# A minibinder for a bacterial PIN domain-containing protein: design review

The starting design was a helical minibinder of 74 residues, set with its first and third helices against a mostly helical face of its target, a bacterial PIN domain-containing protein.

Starting design: SEELRRRYAKTLEDFRILVIRAEEKKDFKEALAAFKKAYKDFSEQEAKGAGLKNDVRVLKAFIDVLRFLIKVTN

Target: MKVYLDNCMFNRPFDNQTNLRVRIETEAKLYIQEKIKLGDFFLIWSYILDFENFQNPFAERKQAIAKWRNLASVDIEETALLLANAQFFVSLGIKAKDALHVACAIEGKADYFLSTDDKLLKKLATQAQIIAINPVDFIKVLEHDY

The predicted pose of the binder on its target:
Amino acid sequence: MKVYLDNCMFNRPFDNQTNLRVRIETEAKLYIQEKIKLGDFFLIWSYILDFENFQNPFAERKQAIAKWRNLASVDIEETALLLANAQFFVSLGIKAKDALHVACAIEGKADYFLSTDDKLLKKLATQAQIIAINPVDFIKVLEHDY
Amino acid sequence: SEELRRRYAKTLEDFRILVIRAEEKKDFKEALAAFKKAYKDFSEQEAKGAGLKNDVRVLKAFIDVLRFLIKVTN
């Protein structure tokens, strides 16, 4: 199974943990990360992830996230097709960097695009090229054989 | 190669700030110019065998993202 994680999937929650949703999403993120470390899931990395992590103001987070690149099965670089797909998603109202993430996931042939950005997931729900899902919902899919 | 990395260590932190400011102003041209200059310098040393292949790859990735941001935000 090939998975693409957007930048929010790599961040540890440093926000107020009294929000139950944030706590449950954190546990789901940690489970998925462990499956990648064990080789059960194949991680897709990309140049937009490098771009966003470079801007991380927290040095320990930056270093921890950068190590995930070494575990990736593929590292997506820009192509003409990737740019065309990214421009298409921008035309649908998706923010530019999010459009690059989605285009990279498609180029890497991700089975799932994992994100905690509800607005992005909603915009992608009608797109046949990608299966975009919240990490908590993804765990539910794994527990139920379709 | 190590001297070039040390020379650019402070500049890489300045590049982070430059990108943050560029996003706030929605004007990426200064950031793109700075990364292109660094990319040229690192690529020239890599061509001489300085062992900077990963640094060159990362700088190119930044140039590619910044060009896309210019295209779709202007």

Every structure and binding effect described here was computed, and none was measured.

Helix 3 supplied most of the interface. Binder A61, F62, D64, V65 and L66 covered a largely nonpolar patch built around target Y47, I48, F51 and F54, and binder F68 lay among target L83, A86, V90, A96 and L100. Earlier in that helix, binder R57 formed salt bridges with target D50 and D75. On helix 1, binder F15, R16 and V19 ran along target F51, F54 and Q55, while binder E23 paired with target K97.

Each mutant below carried one swap in the binder and was compared with the working design, meaning the best-ranked sequence up to that point.

## F62N

F62N was predicted to make the binder stickier toward the target. The phenylalanine on helix 3 had rested against target D50, F51 and F54. Asparagine kept the contacts with both aromatic residues and gave up the one with the aspartate, while binder F35 on helix 2 came into contact with target F54.

A large ring beside an acidic group may have been a crowded fit, and the smaller amide may have let the binder settle more closely around target F54. The swap was carried forward.

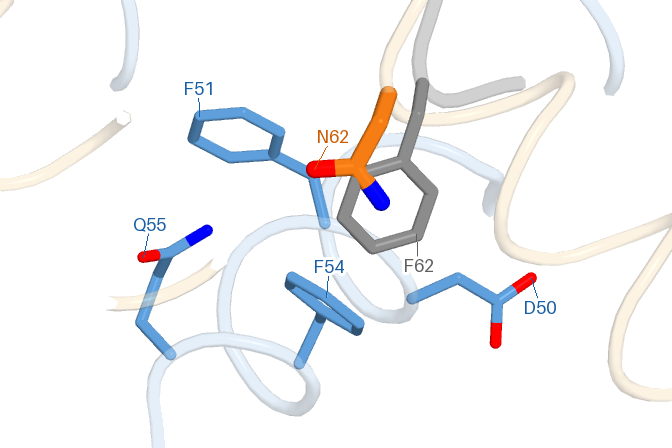
F62N beside target D50, F51, F54 and Q55, with the old side chain in gray, the new one in orange and target residues in blue. Throughout, dashed lines are the polar contacts of just the one model drawn; only those that persist from model to model count as bonds in the text.

## Y8N

After Y8N, modelled binding to the target improved. Neither the tyrosine nor the asparagine at this helix 1 position made a lasting contact with the target, so the contacts do not explain the gain. An indirect effect on how the binder's helices sit together is possible. N8 joined N62 in the working design.

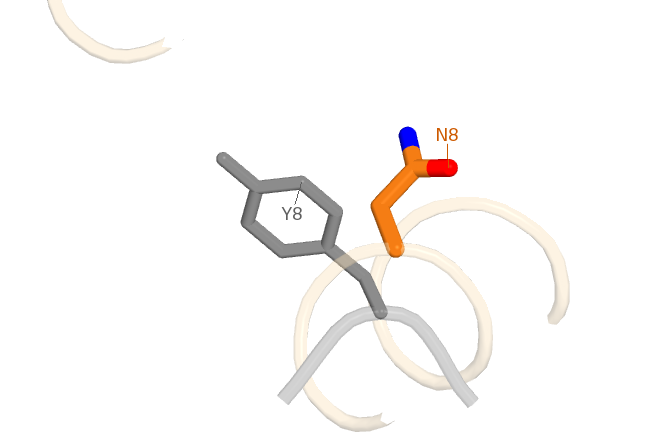
Y8N, with no target residue near enough to be drawn.

## E23V

Placed in the working design, E23V shifted predicted binding favorably. The glutamate on helix 1 had formed a salt bridge with target K97 and a hydrogen bond with target Q55, whereas valine only grazed those residues and target F51. The surrounding packing changed too. Binder V19 reached target F54 and binder I20 reached target Q55, while binder L12 and L66 eased away from target F54 and F51, respectively.

Exposed salt bridges often contribute little, because both charges must shed water to pair. Closer packing along the middle of helix 1 plausibly outweighed the loss of this one. V23 was kept.

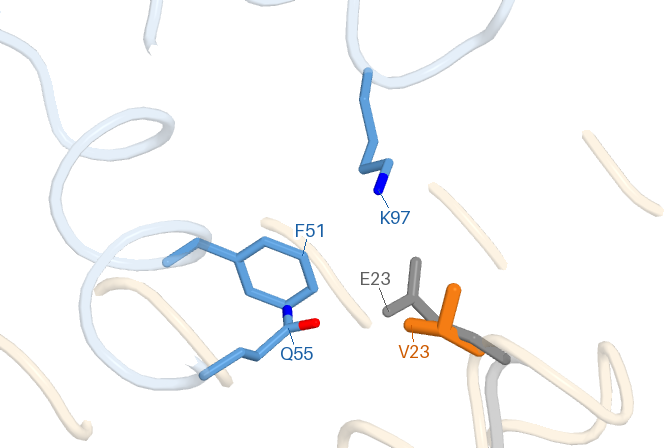
E23V with target F51, Q55 and K97.

## I20T

Against the working design, the I20T mutant roughly tied on predicted affinity. Isoleucine on helix 1 had leaned on target Q55, which the smaller, more polar threonine only brushed. Binder V23 and L66 both picked up contact with target F51, perhaps offsetting that loss. The working design retained I20.

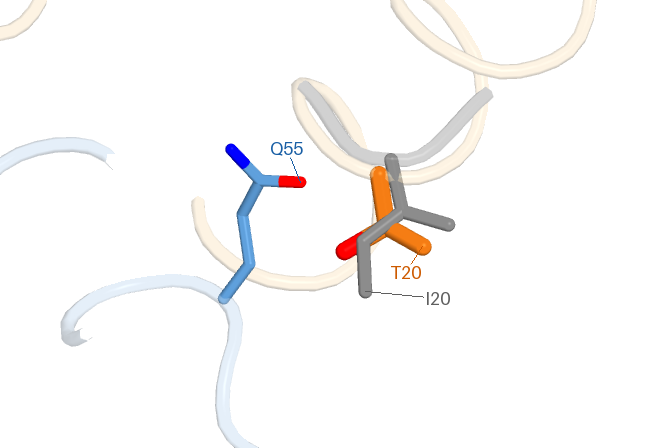
I20T next to target Q55.

## R67K

Following R67K, computed binding was essentially unaltered. Arginine and lysine at this helix 3 position each made only glancing contact with target E78. The swap preserved a long, positively charged side chain at the rim of the interface, so there was probably little to gain or lose. R67 stayed.

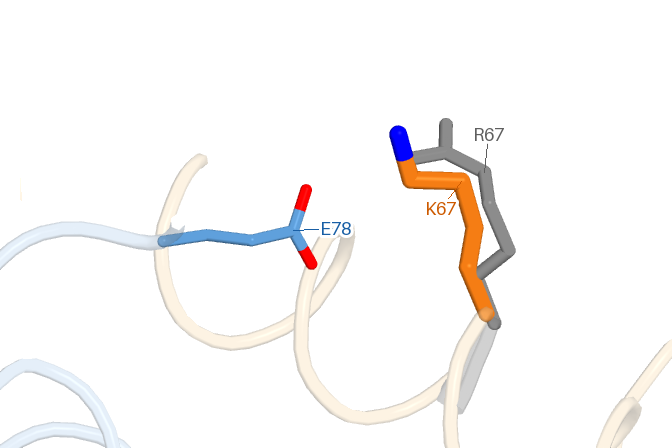
R67K next to target E78.

## R57T

R57T left the modelled binder about as sticky toward the target as before. In the working design, this helix 3 arginine formed a salt bridge with target D50 but also lay against target R69, a like charge. Threonine scarcely reached the aspartate, and binder N54 gained a hydrogen bond to target R69.

The swap removed an attraction and a repulsion together, and with the new hydrogen bond the changes may have balanced. It was not adopted.

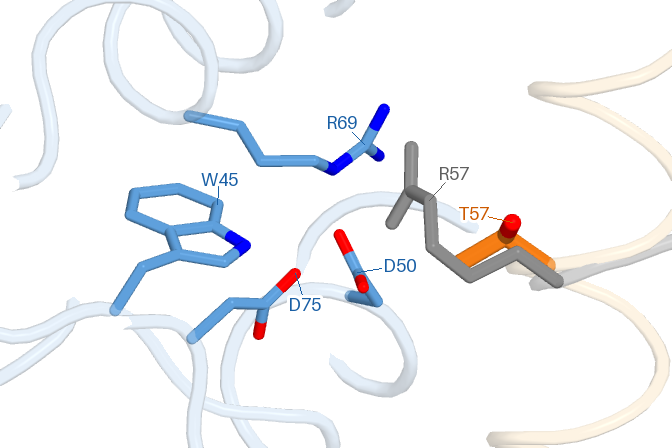
R57T with target W45, D50, R69 and D75.

## F68I

Predicted binding after F68I was reduced. The phenylalanine on helix 3 had occupied a hydrophobic pocket lined by target L83, A86, A96 and L100. Isoleucine still met both leucines but missed the alanines, touching target Y47 and E78 instead. Binder V65 lost target L100 and binder V58 lost target D50, while binder K71 moved from target Q87 to L83 and binder L66 regained target F51.

Hydrophobic character alone was apparently not enough, and the shorter, branched side chain seems to have lacked the reach of the ring. F68 was retained.

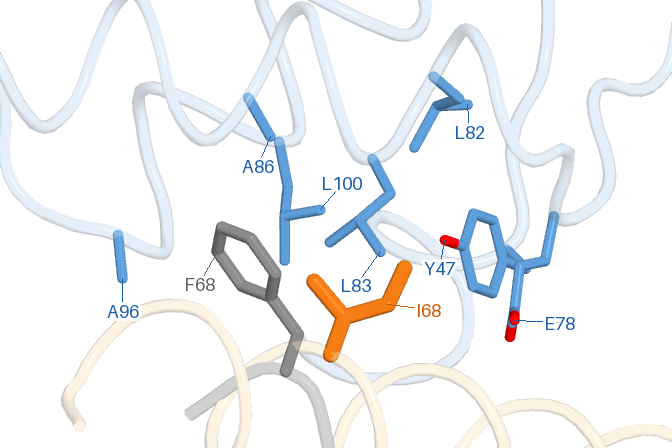
F68I among target Y47, E78, L82, L83, A86, A96 and L100.

## K71N

Introduced into the working design, K71N left predicted binding about where it was. The lysine near the end of helix 3 had rested on target Q87, and asparagine found no consistent partner. Binder L66 again met target F51. The lysine's contact at the edge of the site therefore appeared to be worth little, but with no gain from the swap, K71 remained.

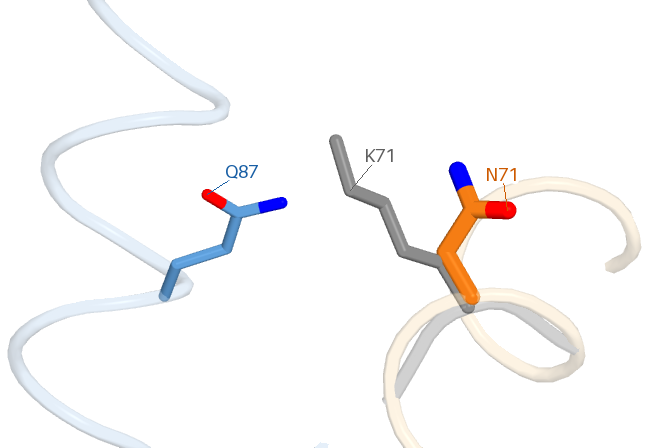
K71N next to target Q87.

## F15W

The F15W mutant drew about level with the working design on computed affinity. Tryptophan on helix 1 sat against target F54, as phenylalanine had, and binder L12 and L66 made contact with target F54 and F51, respectively. The larger ring found no additional partner of its own, which may be why its extra surface brought no advantage. The swap was set aside.

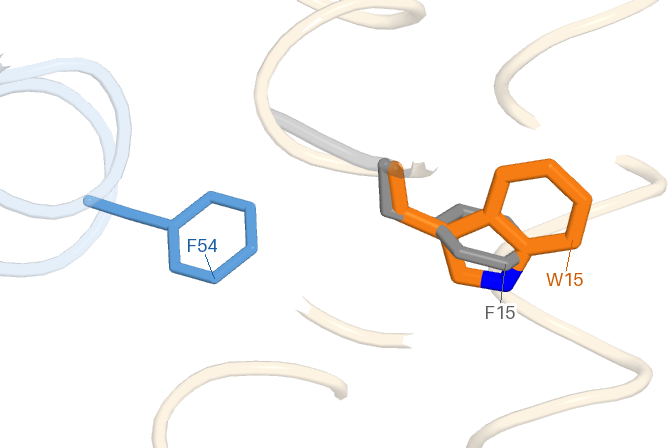
F15W beside target F54.

## I20V

Following I20V, modelled binding was much the same. Valine is one carbon smaller than isoleucine and preserved the contact with target Q55, while binder V23 and L66 settled against target F51. Together with the threonine result, this suggested that position 20 accepts branched side chains of somewhat different size and polarity. I20 stayed in place.

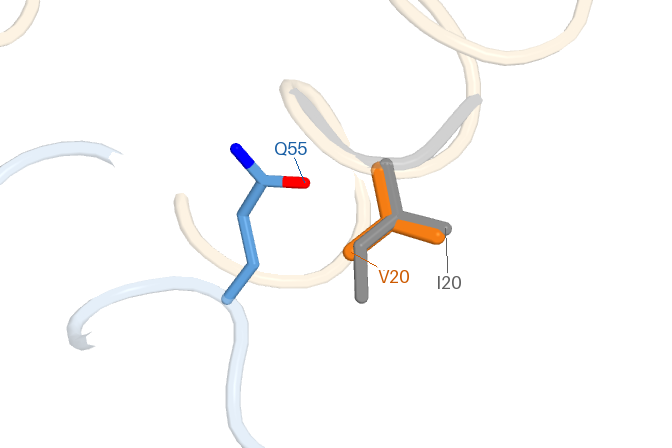
I20V beside target Q55.

## D27Q

D27Q was predicted to make the binder no more or less sticky toward the target. The position lay in the loop after helix 1, where neither aspartate nor glutamine held a contact with the target. Removing a negative charge there seemed to matter little, and the working design kept D27.

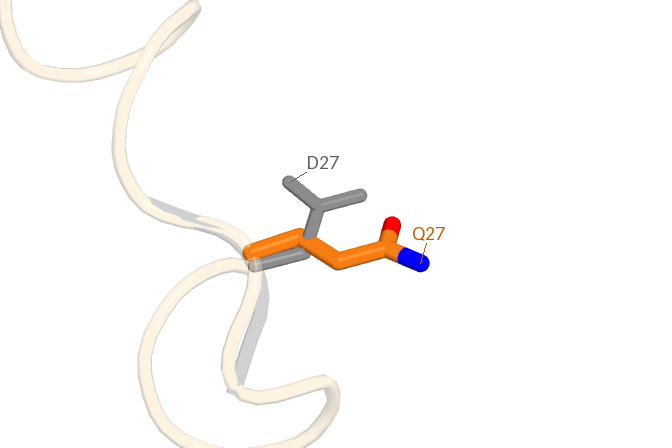
D27Q, with no target residue within drawing distance.

## V65N

After V65N, predicted binding fell sharply. The valine had sat at the center of helix 3's binding face, enclosed by target Y47, I48, F51 and L100. The mutant could not be placed reliably on the target, so no contacts could be assigned to the asparagine.

The likely cause was polarity. An amide buried among those side chains would give up its hydrogen bonds to water and find few replacements. The same residue type had been favorable at binder position 62, less than a helical turn away, which showed how local such preferences can be. V65 was retained.

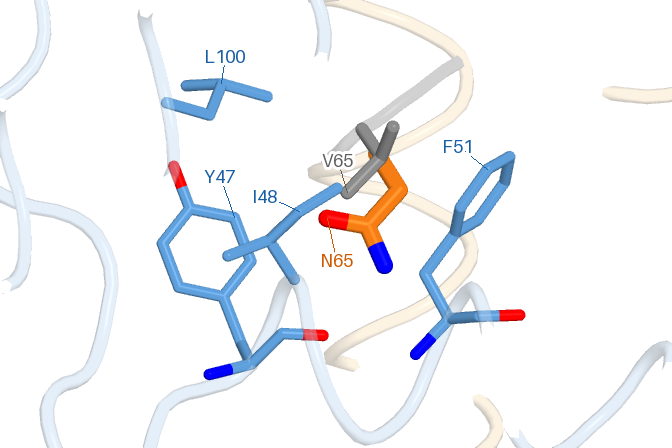
V65N laid onto the earlier design's pose, with target Y47, I48, F51 and L100.

## F68Q

Placed in the working design, F68Q caused a large unfavorable shift in computed binding. Where phenylalanine had engaged target L83, A86, A96 and L100, glutamine held no stable contact, and the binder moved on the target. The effects extended well beyond the pocket: binder R57 and V58 both lost target D50, and binder R16 drew away from the like charge of target K62.

A polar amide presumably could not anchor this end of helix 3 in a nonpolar pocket. The milder loss with isoleucine suggested that both hydrophobicity and shape counted here. The swap was rejected.

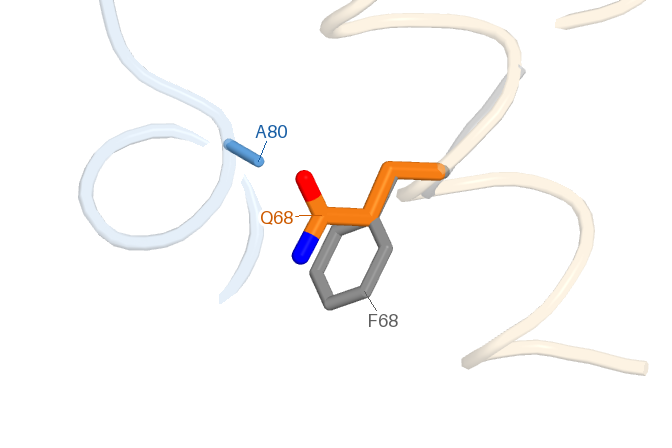
F68Q near target A80, with the earlier binder laid onto the mutant's pose.

## R57H

Against the working design, the R57H mutant came out about even on predicted affinity. Histidine replaced the salt bridge to target D50 with hydrogen bonds to both target D50 and R69, and still lay against the latter. Binder N54 also hydrogen-bonded to target R69, while binder V58 lost its contact with target D50.

A mostly neutral side chain that can donate and accept hydrogen bonds suits a patch of mixed charge. Yet arginine, threonine and histidine all ranked alike, implying that no one arrangement was needed. R57 was kept.

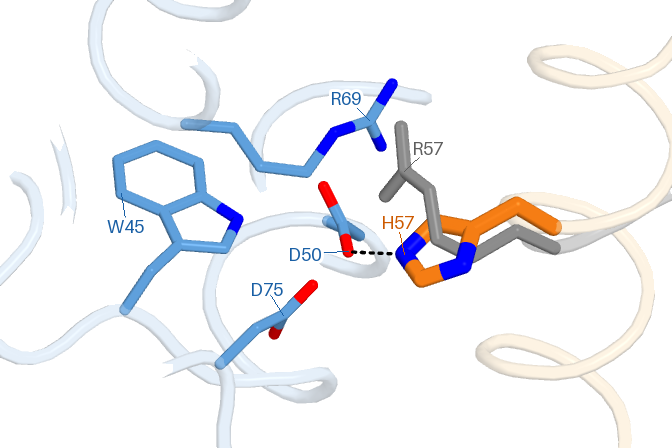
R57H with target W45, D50, R69 and D75.

## L12F

Following L12F, modelled binding was reduced. Leucine on helix 1 had only skimmed target F54, and phenylalanine made fuller contact with it. Binder L66 regained target F51, but binder V58 lost target D50.

These contacts do not clearly explain the loss. Target F54 was already surrounded by binder F15, R16, V19, F35 and V58, so another ring may have crowded that group. The working design kept L12.

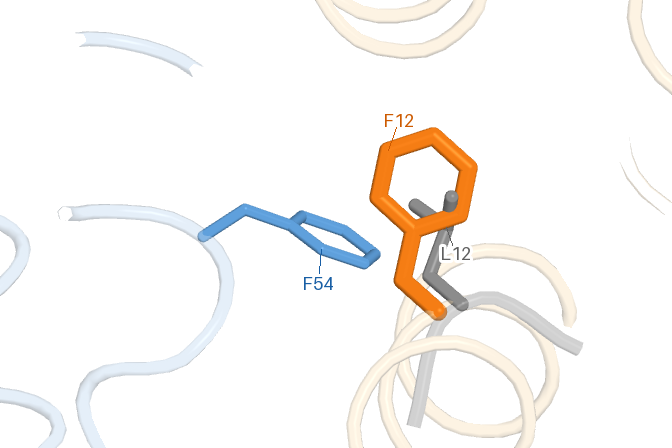
L12F beside target F54.

## F15M

F15M rendered the binder neither more nor less sticky in the prediction. Methionine maintained this helix 1 position's contact with target F54, and binder L66 once more touched target F51. Since phenylalanine, tryptophan and methionine performed similarly, a sizeable nonpolar side chain seemed sufficient, with or without a ring. The swap was not carried forward.

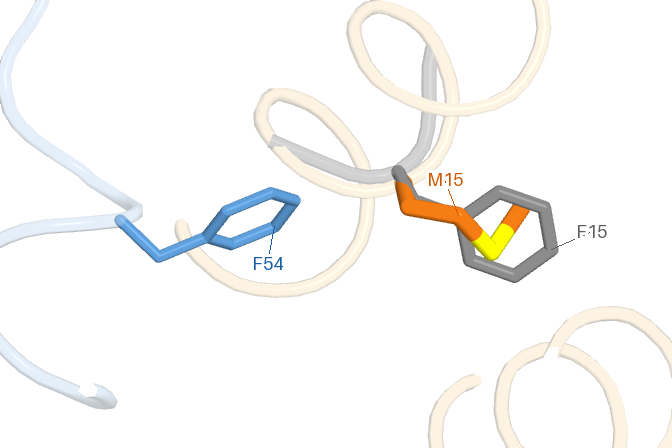
F15M beside target F54.

## Y8N+E23V+F62N

The best design overall carried Y8N+E23V+F62N. It ranked far above the starting design on predicted binding, and its interface was modelled with confidence.

Final design: SEELRRRNAKTLEDFRILVIRAVEKKDFKEALAAFKKAYKDFSEQEAKGAGLKNDVRVLKANIDVLRFLIKVTN

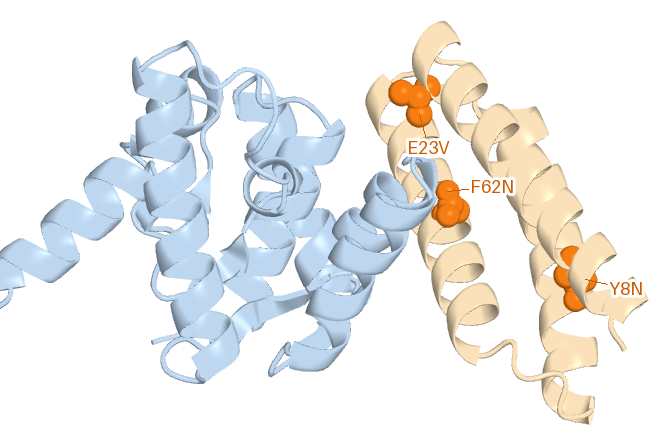
The whole final complex, with the target in pale blue, the binder in pale orange and the side chains of Y8N+E23V+F62N as orange spheres.

## What this target wants from a binder

The predictions favored two nonpolar anchors on helix 3: valine at binder position 65, against target Y47, I48, F51 and L100, and phenylalanine at position 68, in the pocket of target L83, A86, A96 and L100. A polar amide at either position brought the largest predicted losses, and even isoleucine fell short at 68.

Around target F51, F54 and Q55, fit appeared to matter more than bulk. The models preferred asparagine to phenylalanine at binder position 62, leucine to phenylalanine at 12, and valine to a salt-bridging glutamate at 23. Binder position 15 accepted each large nonpolar residue tried, and position 20 accepted isoleucine, valine or threonine. Asparagine was also preferred at binder position 8, for no reason visible in the contacts.

Swaps at the binder's charged positions 27, 57, 67 and 71 made little predicted difference, so these looked like places with room to vary. On this evidence, the predictions favor keeping V65 and F68, along with N8, V23 and N62, and avoiding both polar side chains at the anchors and additional aromatic rings around target F54.